The target is a DUF4304 domain-containing protein from a Planctomycetota bacterium. Its binding site spans several strands and the loops and helices beside them, mixing hydrophobic patches with charged side chains.

The target sequence: MARDQRLDATFDGLLRVAGFLGRPPTWHRSVPVGLHVVNLRKSQFGNQYYVNFGIYVAELGDLAAPKAHQCHFNSRADVHDPADERLWKHVLDLDRPMEPEARAQSLDALLQRSLIQPLDRLRSLDDLRRAHVEGWLPGGLMTKSLRNYLDAGQVP

The starting binder, a 67-residue minibinder: MTIKELIKEFNIEDFSDVAELVKDKMSDDFVIAVEPPESEAQKDFLLDSLVIKLNSLQGIDDDDDDD

Here is the predicted structure of the unmutated complex.
């Protein structure tokens, strides 16, 4: 099933502005903790897309260009903010008719508030510890090594 | 394996079923980071993660990650 080239190009442009490098379907950004990873994942059976992301902790691993699911923390943009969950699915369903420019503008707004802004708050290991202690780390999956590291930093 | 096949094979109905399956199939590597209030997005993300894990164990690559 072929990927939509316009959607890929839209994401490439938007992510490059945020300091990501690479090309569809996966981009990386170097940050103090290691790497931020974004993956524009296509559903197997339709024209629905999802925005996966990961945080790769350089102290815990040595992959140069990890995939999102290889990261020590990985999740999906629509998991972070339930209020935007329906909008994400709507805008990223390419079987839904939508003017290309309107789709791109909606994606820009969603990416900024549900992906880029949260990732900008998670650039260092200290940021991850703070988010963990304060209880706003996005839902998702975390390696046991990262969980142990974050829990060990928790002092009553 | 697809998400629909996973749901049928393991009789998955709600988040608790998904969380138990993650615990059973992925706990050597991963834990669920935070359990927010019930959300369909989190359930769907975990289901997709399970499919990726199970396909990897069977040597089936995810085409979207081939770049």
């Amino acid at each position: 099933m072929a990927r939509d080239q316009r959607l890929d190009a839209t994401f490439d442009g938007l992510l490059r502005v945020a300091g990501f490098l690479g090309r569809p379907p996966t981009w990386h950004r170097s940050v103090p903790v290691g790497l931020h990873v974004v993956n524009l994942r296509k559903s197997q059976f339709g024209n629905q897309y999802y925005v996966n992301f990961g945080i790769y902790v350089a102290e815990l691993g040595d992959l140069a260009a990890p995939k999102a699911h290889q990261c020590h923390f990985n999740s999906r943009a629509d998991v972070h903010d339930p209020a935007d969950e329906r909008l994400w699915k709507h805008v990223l369903d390419l079987d839904r008719p939508m003017e290309p420019e309107a789709r791109a503008q909606s994606l820009d707004a969603l990416l900024q508030r549900s992906l880029i802004q949260p990732l900008d708050r998670l650039r260092s290991l200290d940021d991850l510890r703070r988010a963990h202690v304060e209880g706003w780390l996005p839902g998702g999956l975390m390696t046991k090594s990262l969980r142990n590291y974050l829990d060990a930093g928790q002092v009553p | 394996m697809t998400i629909k096949e996973l749901i049928k094979e393991f009789n998955i109905e709600d988040f608790s079923d998904v969380a138990e399956l993650v615990k059973d199939k992925m706990s050597d590597d991963f834990v669920i980071a935070v359990e927010p209030p019930e959300s369909e997005a989190q359930k769907d993300f975990l289901l997709d993660s399970l499919v990726i894990k199970l396909n990897s164990l069977q040597g089936i690559d995810d085409d979207d990650d081939d770049d």

Every structure and binding outcome here is a computed prediction, with no experiment behind it. Edits always refer to the binder, and each variant is built on and compared with the parent, the best design so far.

Should I expect F45Q to boost binding?

Prediction: No, expect a steep decline. The binder's F45, in its third helix, rests against target N74, S75, R76, V79, G140 and L141. With glutamine, no reliable complex emerges, probably because a flexible polar amide cannot replace that broad, nonpolar ring.

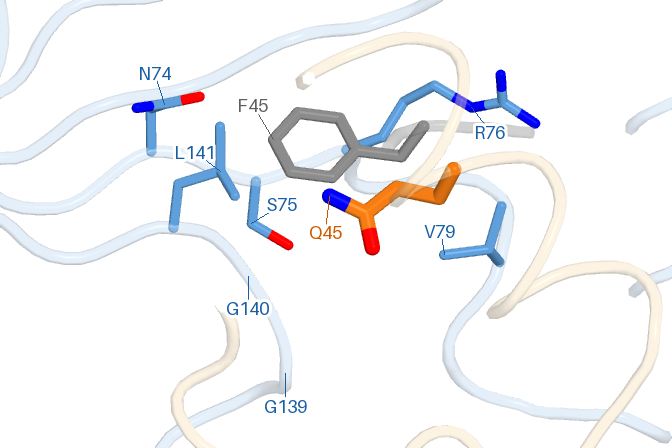
F45Q near target R76, V79 and L141, with the old side chain gray, the new one orange and target residues blue. Throughout, dashed lines are the polar contacts of just the one model drawn; the discussion ignores those that don't recur across predictions.

Consider P36N, D44E, F45V and I52L. Do they raise, lower or preserve binding?

Prediction: They lower it sharply, leaving the placement uncertain. In the parent, binder P36 has no steady contact, D44 pairs with target K89, and I52 touches target R41 and H69. Trading the F45 ring for a small valine is a plausible culprit, though the edits are not separated.

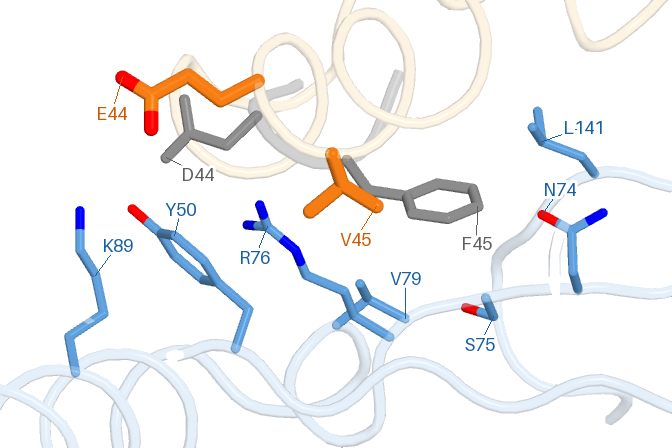
F45V and D44E near target R76, V79, K89 and L141.

What happens to binding when the binder carries A19E and A41S?

Prediction: Binding probably deteriorates. Position 19, in the second helix, makes no lasting contact either way. The serine keeps alanine's packing and adds hydrogen bonds to target D78 and E85, but binder F30 slips off target L141 and M142. Which edit is responsible is unclear.

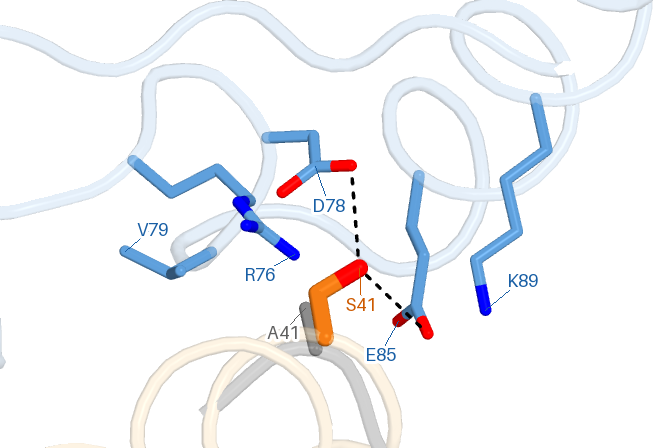
A41S beside target D78, V79 and E85.

What does F45K do to binding?

Prediction: It weakens binding greatly, with no dependable pose. Lysine is long but lacks a flat face, and would bring positive charge near target R76. Again, the patch seems to need the ring.

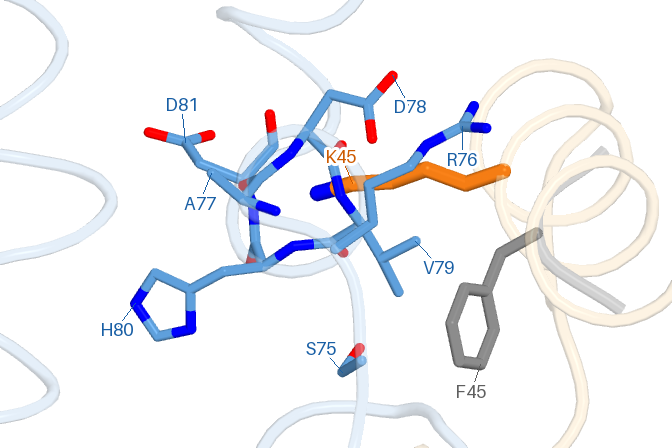
F45K overlaid on the parent's pose, near target S75, R76 and V79.

Would you estimate that V31A with D64Q improves, impairs or maintains binding?

Prediction: Likely impairs it badly. V31, on the binder's strand, bonds backbone to backbone with target M142 and packs against M142, K144 and R147. Alanine touches only L141, and neighboring bonds to target K144 vanish. In the binder's tail, Q64 gains hydrogen bonds to target R3 and K42, so the loosened strand is the likelier cause.

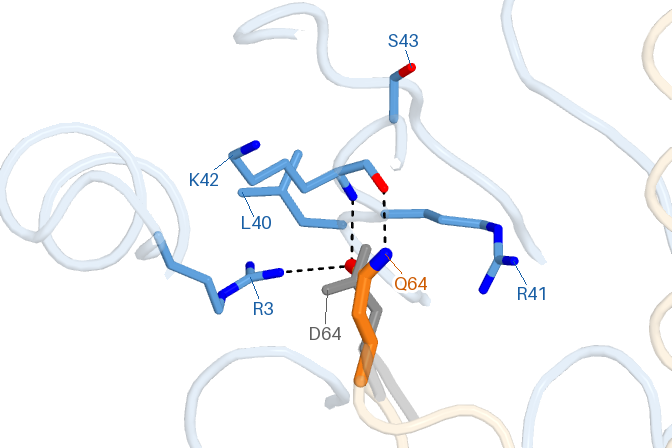
D64Q near target R3, R41 and K42.

Should I expect D44N to boost binding?

Prediction: No, expect no change. Removing this helix residue's charge breaks its salt bridge with target K89, while binder D48 gains one with target R76. The K89 pairing looks dispensable, and the parent stays.

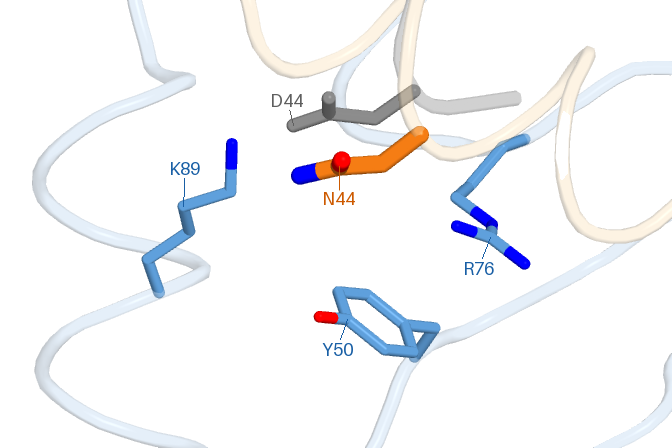
D44N near target Y50, R76 and K89.

Consider D29V. Does it raise, lower or preserve binding?

Prediction: It lowers it drastically, and no convincing complex forms. Binder D29 bonds to target K144 through its backbone, which valine also has, so contacts alone don't explain this. A branched side chain may distort the loop leading into the strand.

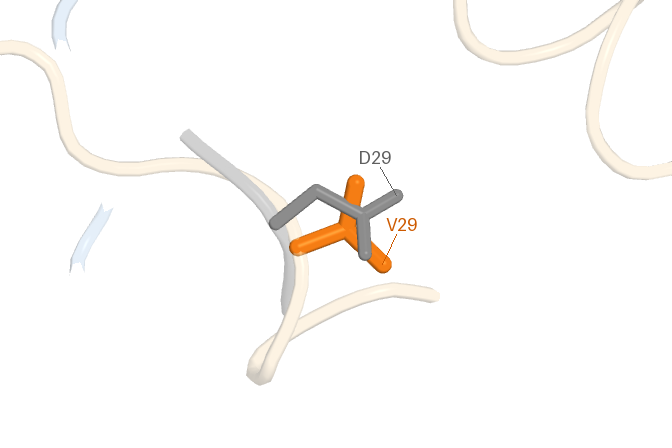
D29V, with no target residue close enough to draw.

What happens to binding with A33V and D64N?

Prediction: Binding probably improves. On the binder's strand, valine keeps the backbone bond to target G140 and brings more nonpolar bulk to F73 and M142. In the tail, where D64 only grazed the target, asparagine hydrogen-bonds to target R3 and K42, and its backbone to N39. Either edit could be helping, and both enter the new parent.

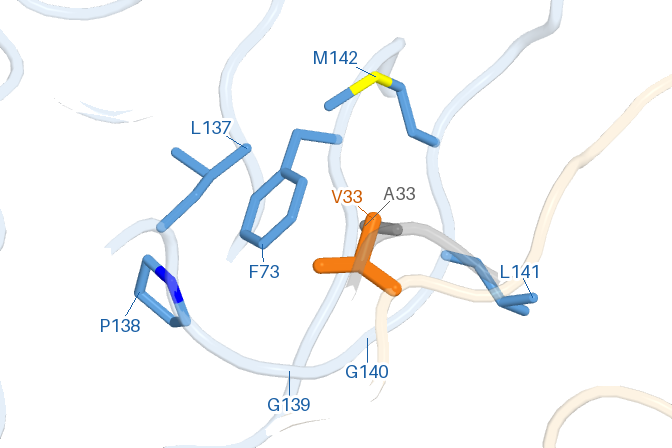
A33V among target F73, G139, G140 and M142.

What do D29N, V31A, Q42S and L46V do to binding?

Prediction: They weaken it greatly. Binder N29 loses the backbone bond to target K144, and A31 keeps its bond to M142 but sheds valine's packing. In the helix, the shorter S42 and V46 withdraw from target V79 and L141, respectively. The losses plausibly add up.

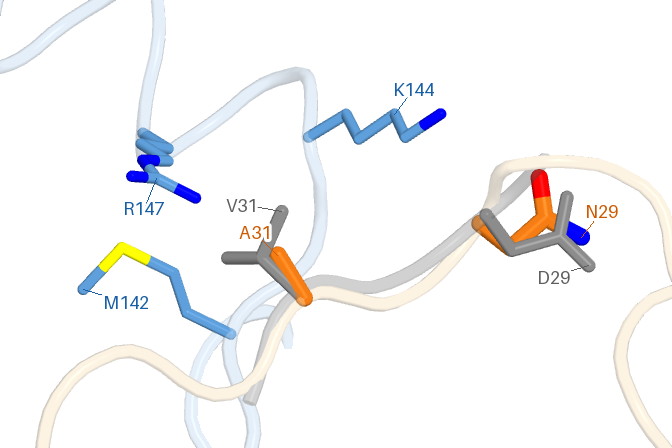
V31A and D29N near target M142, K144 and R147.

Are D28Y, A41Q, L46F and I52D likely to improve, impair or maintain binding?

Prediction: They likely impair it severely, with no credible pose. Binder D28 only brushed target K144, but the other edits change helix packing. Glutamine may crowd target D78, V79 and E85, phenylalanine may crowd L141, and aspartate replaces a hydrophobic contact with charge.

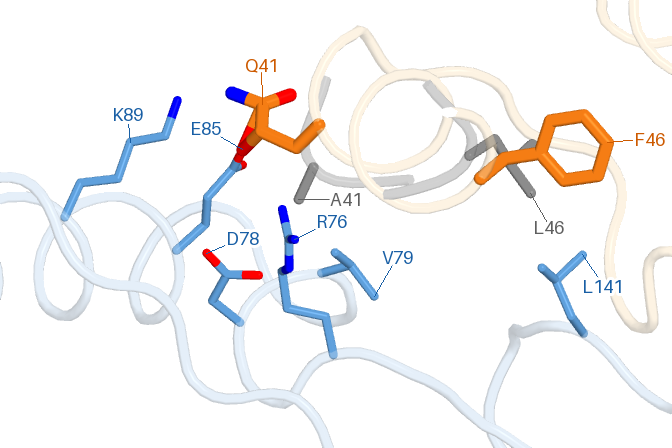
A41Q and L46F near target D78, V79, E85 and L141.

Should I expect S27G to boost binding?

Prediction: Yes, a boost is likely. Both residues reach target K144 through the backbone, so that contact doesn't explain the gain. Glycine's flexibility may let the binder's loop settle more comfortably. G27 is carried forward.

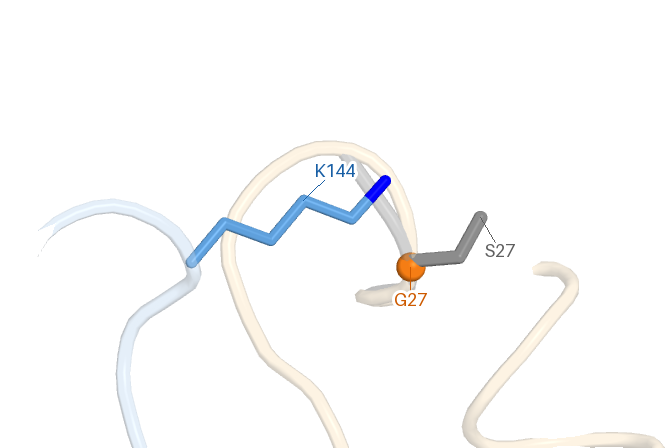
S27G beside target K144.

Consider D67N. Does it raise, lower or preserve binding?

Prediction: It preserves it. The binder's last residue skims target R23 and P24 before the edit and P25 afterward, so its charge seems to matter little. The parent is unchanged.

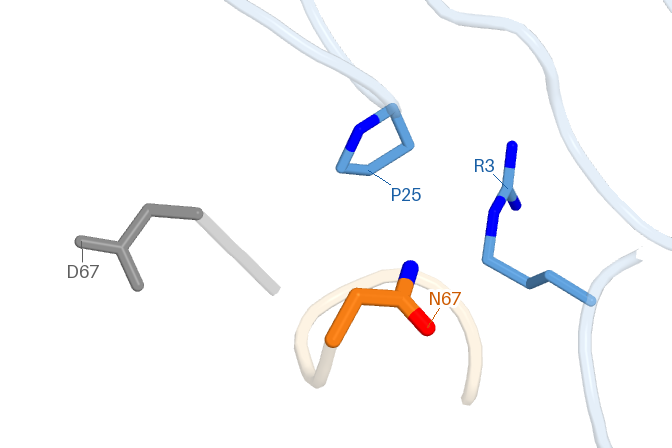
D67N near target R3 and P25, with the parent overlaid on the variant's pose.

What happens to binding with V33F, I52L, D62E and D67M?

Prediction: Binding probably deteriorates sharply, with no trustworthy placement. Phenylalanine may overfill valine's space against target F73 and M142. However, the edits at 52 and 62 could also disturb packing and a salt bridge at target R41. Binder position 67 had little contact to lose.

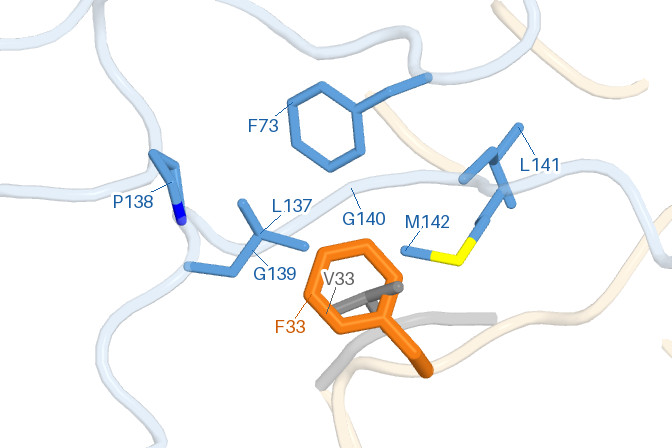
V33F near target F73, G139 and M142.

What do E35S and I52W do to binding?

Prediction: They weaken it considerably. Binder E35, just past the strand, hydrogen-bonds to target H80 and the G139 backbone, and serine loses both bonds. Tryptophan adds a contact with target N39, but the binder shifts and its strand pairs differently. Lost anchoring, added bulk or both could be responsible.

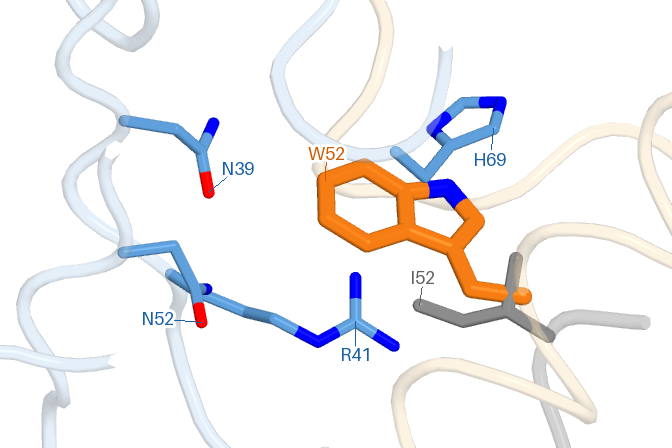
I52W near target N39, R41 and H69.

Would you estimate that L46S, D48S, N64R and D67F improve, impair or maintain binding?

Prediction: They likely impair it heavily. The binder moves, and no edited residue holds a steady contact. The serines give up packing on target L141 and a salt bridge to R41. Arginine loses the tail's hydrogen bonds, perhaps repelled by target R3, R41 and K42.

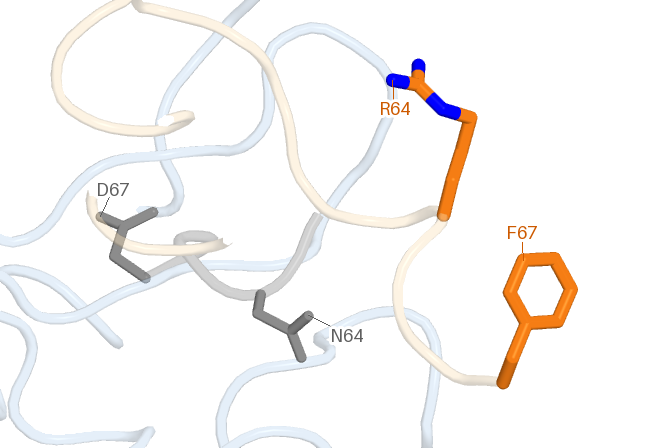
N64R and D67F, with the parent overlaid on the variant's pose and no target residue close enough to draw.

Should I expect F30Y, A41S, D48E and D67N to boost binding?

Prediction: Yes, a boost is likely. The longer E48 forms salt bridges with both target R41 and R76 and hydrogen-bonds to N52, whereas aspartate paired only with R41. Binder S41 adds a hydrogen bond to target D78, Y30 keeps the ring's packing on L141 and T143, and N67 sits free. E48 is an appealing explanation, but no variant tests it alone. All four edits join the parent.

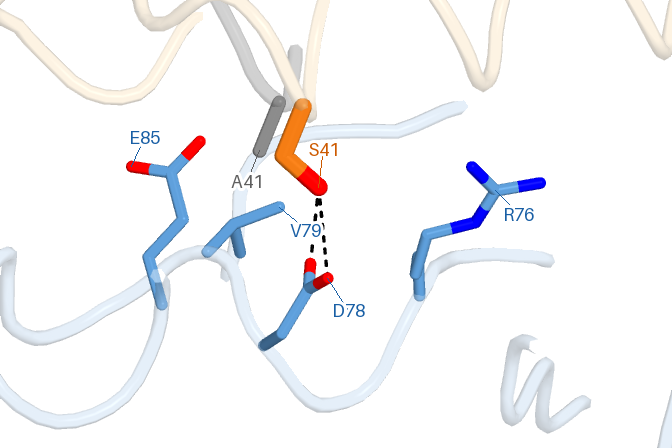
A41S near target R76, D78, V79 and E85.

Consider Y30P, E35K, E40D and E48F. Do they raise, lower or preserve binding?

Prediction: They lower it steeply. Proline suits strands poorly, and the binder shifts, losing V31's backbone bond to target M142. Binder K35 loses target H80, while F48 still touches target R41 but cannot form salt bridges. D40 gives up only a glancing contact with target E85.

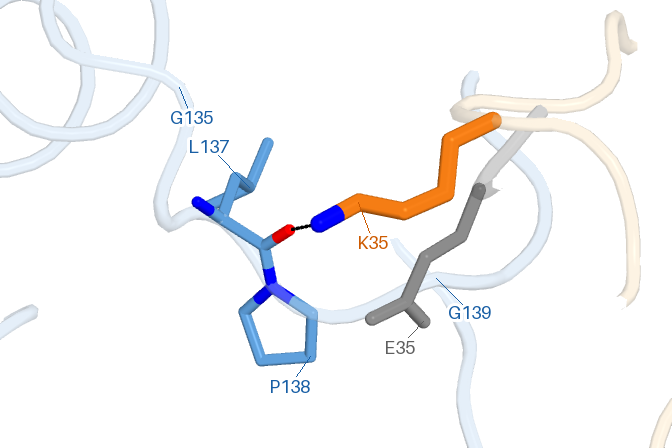
E35K near target L137, P138 and G139, with the parent overlaid on the variant's pose.

What happens to binding with G27E, V31F, D44W and F45L?

Prediction: Binding probably deteriorates greatly. Binder E27 loses its bond to target K144, and F31 keeps its backbone bond to M142 but stops packing against it. W44 finds the target's own F45. Of the ring's broad footprint, binder L45 retains only target S75, suggesting that hydrophobicity alone is insufficient there.

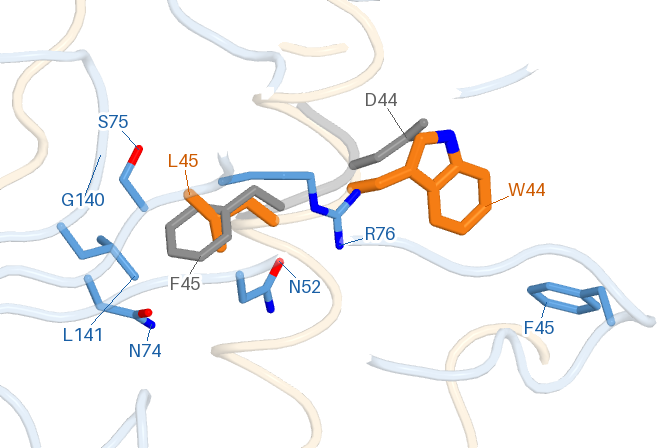
F45L and D44W near target F45, S75, R76 and L141.

The best design overall carries S27G, F30Y, A33V, A41S, D48E, D64N and D67N. It has a confidently modelled interface and is predicted to bind far better than the start.

Its sequence: MTIKELIKEFNIEDFSDVAELVKDKMGDDYVIVVEPPESESQKDFLLESLVIKLNSLQGIDDDNDDN

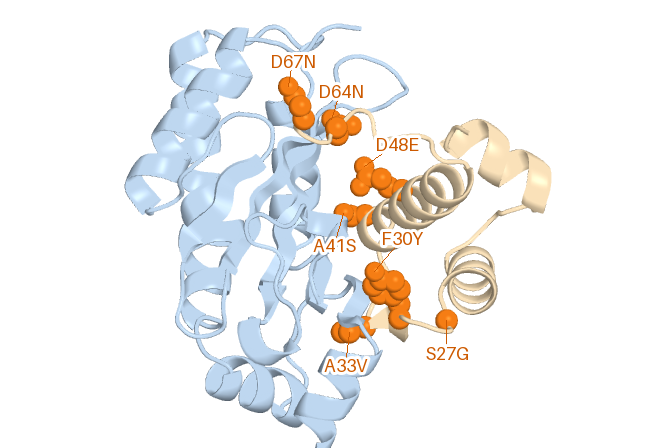
The final complex, with the target pale blue, the binder pale orange and side chains that differ from the start as orange spheres.

The predictions favor a binder whose strand and preceding loop form backbone bonds with target G140, M142 and K144. That means glycine at binder position 27, aspartate at 29, an aromatic at 30 and valines at 31 and 33, followed by E35 reaching target H80.

In the binder's helix, the clearest preference is phenylalanine at 45, since every variant replacing it is predicted to bind far worse. Around it, the best design has a small residue at 41, leucine at 46, isoleucine at 52, and glutamate at 48 between target R41 and R76. In the tail, D62 and N64 offer charge and hydrogen bonds to a basic patch. Many of these preferences come from grouped edits and remain tentative.

Binder positions 44 and 67 tolerate losing their charge. The predictions argue against valine at 29 and, less directly, against resizing V31, putting proline or more bulk in the strand, or removing the acids at 35 and 48.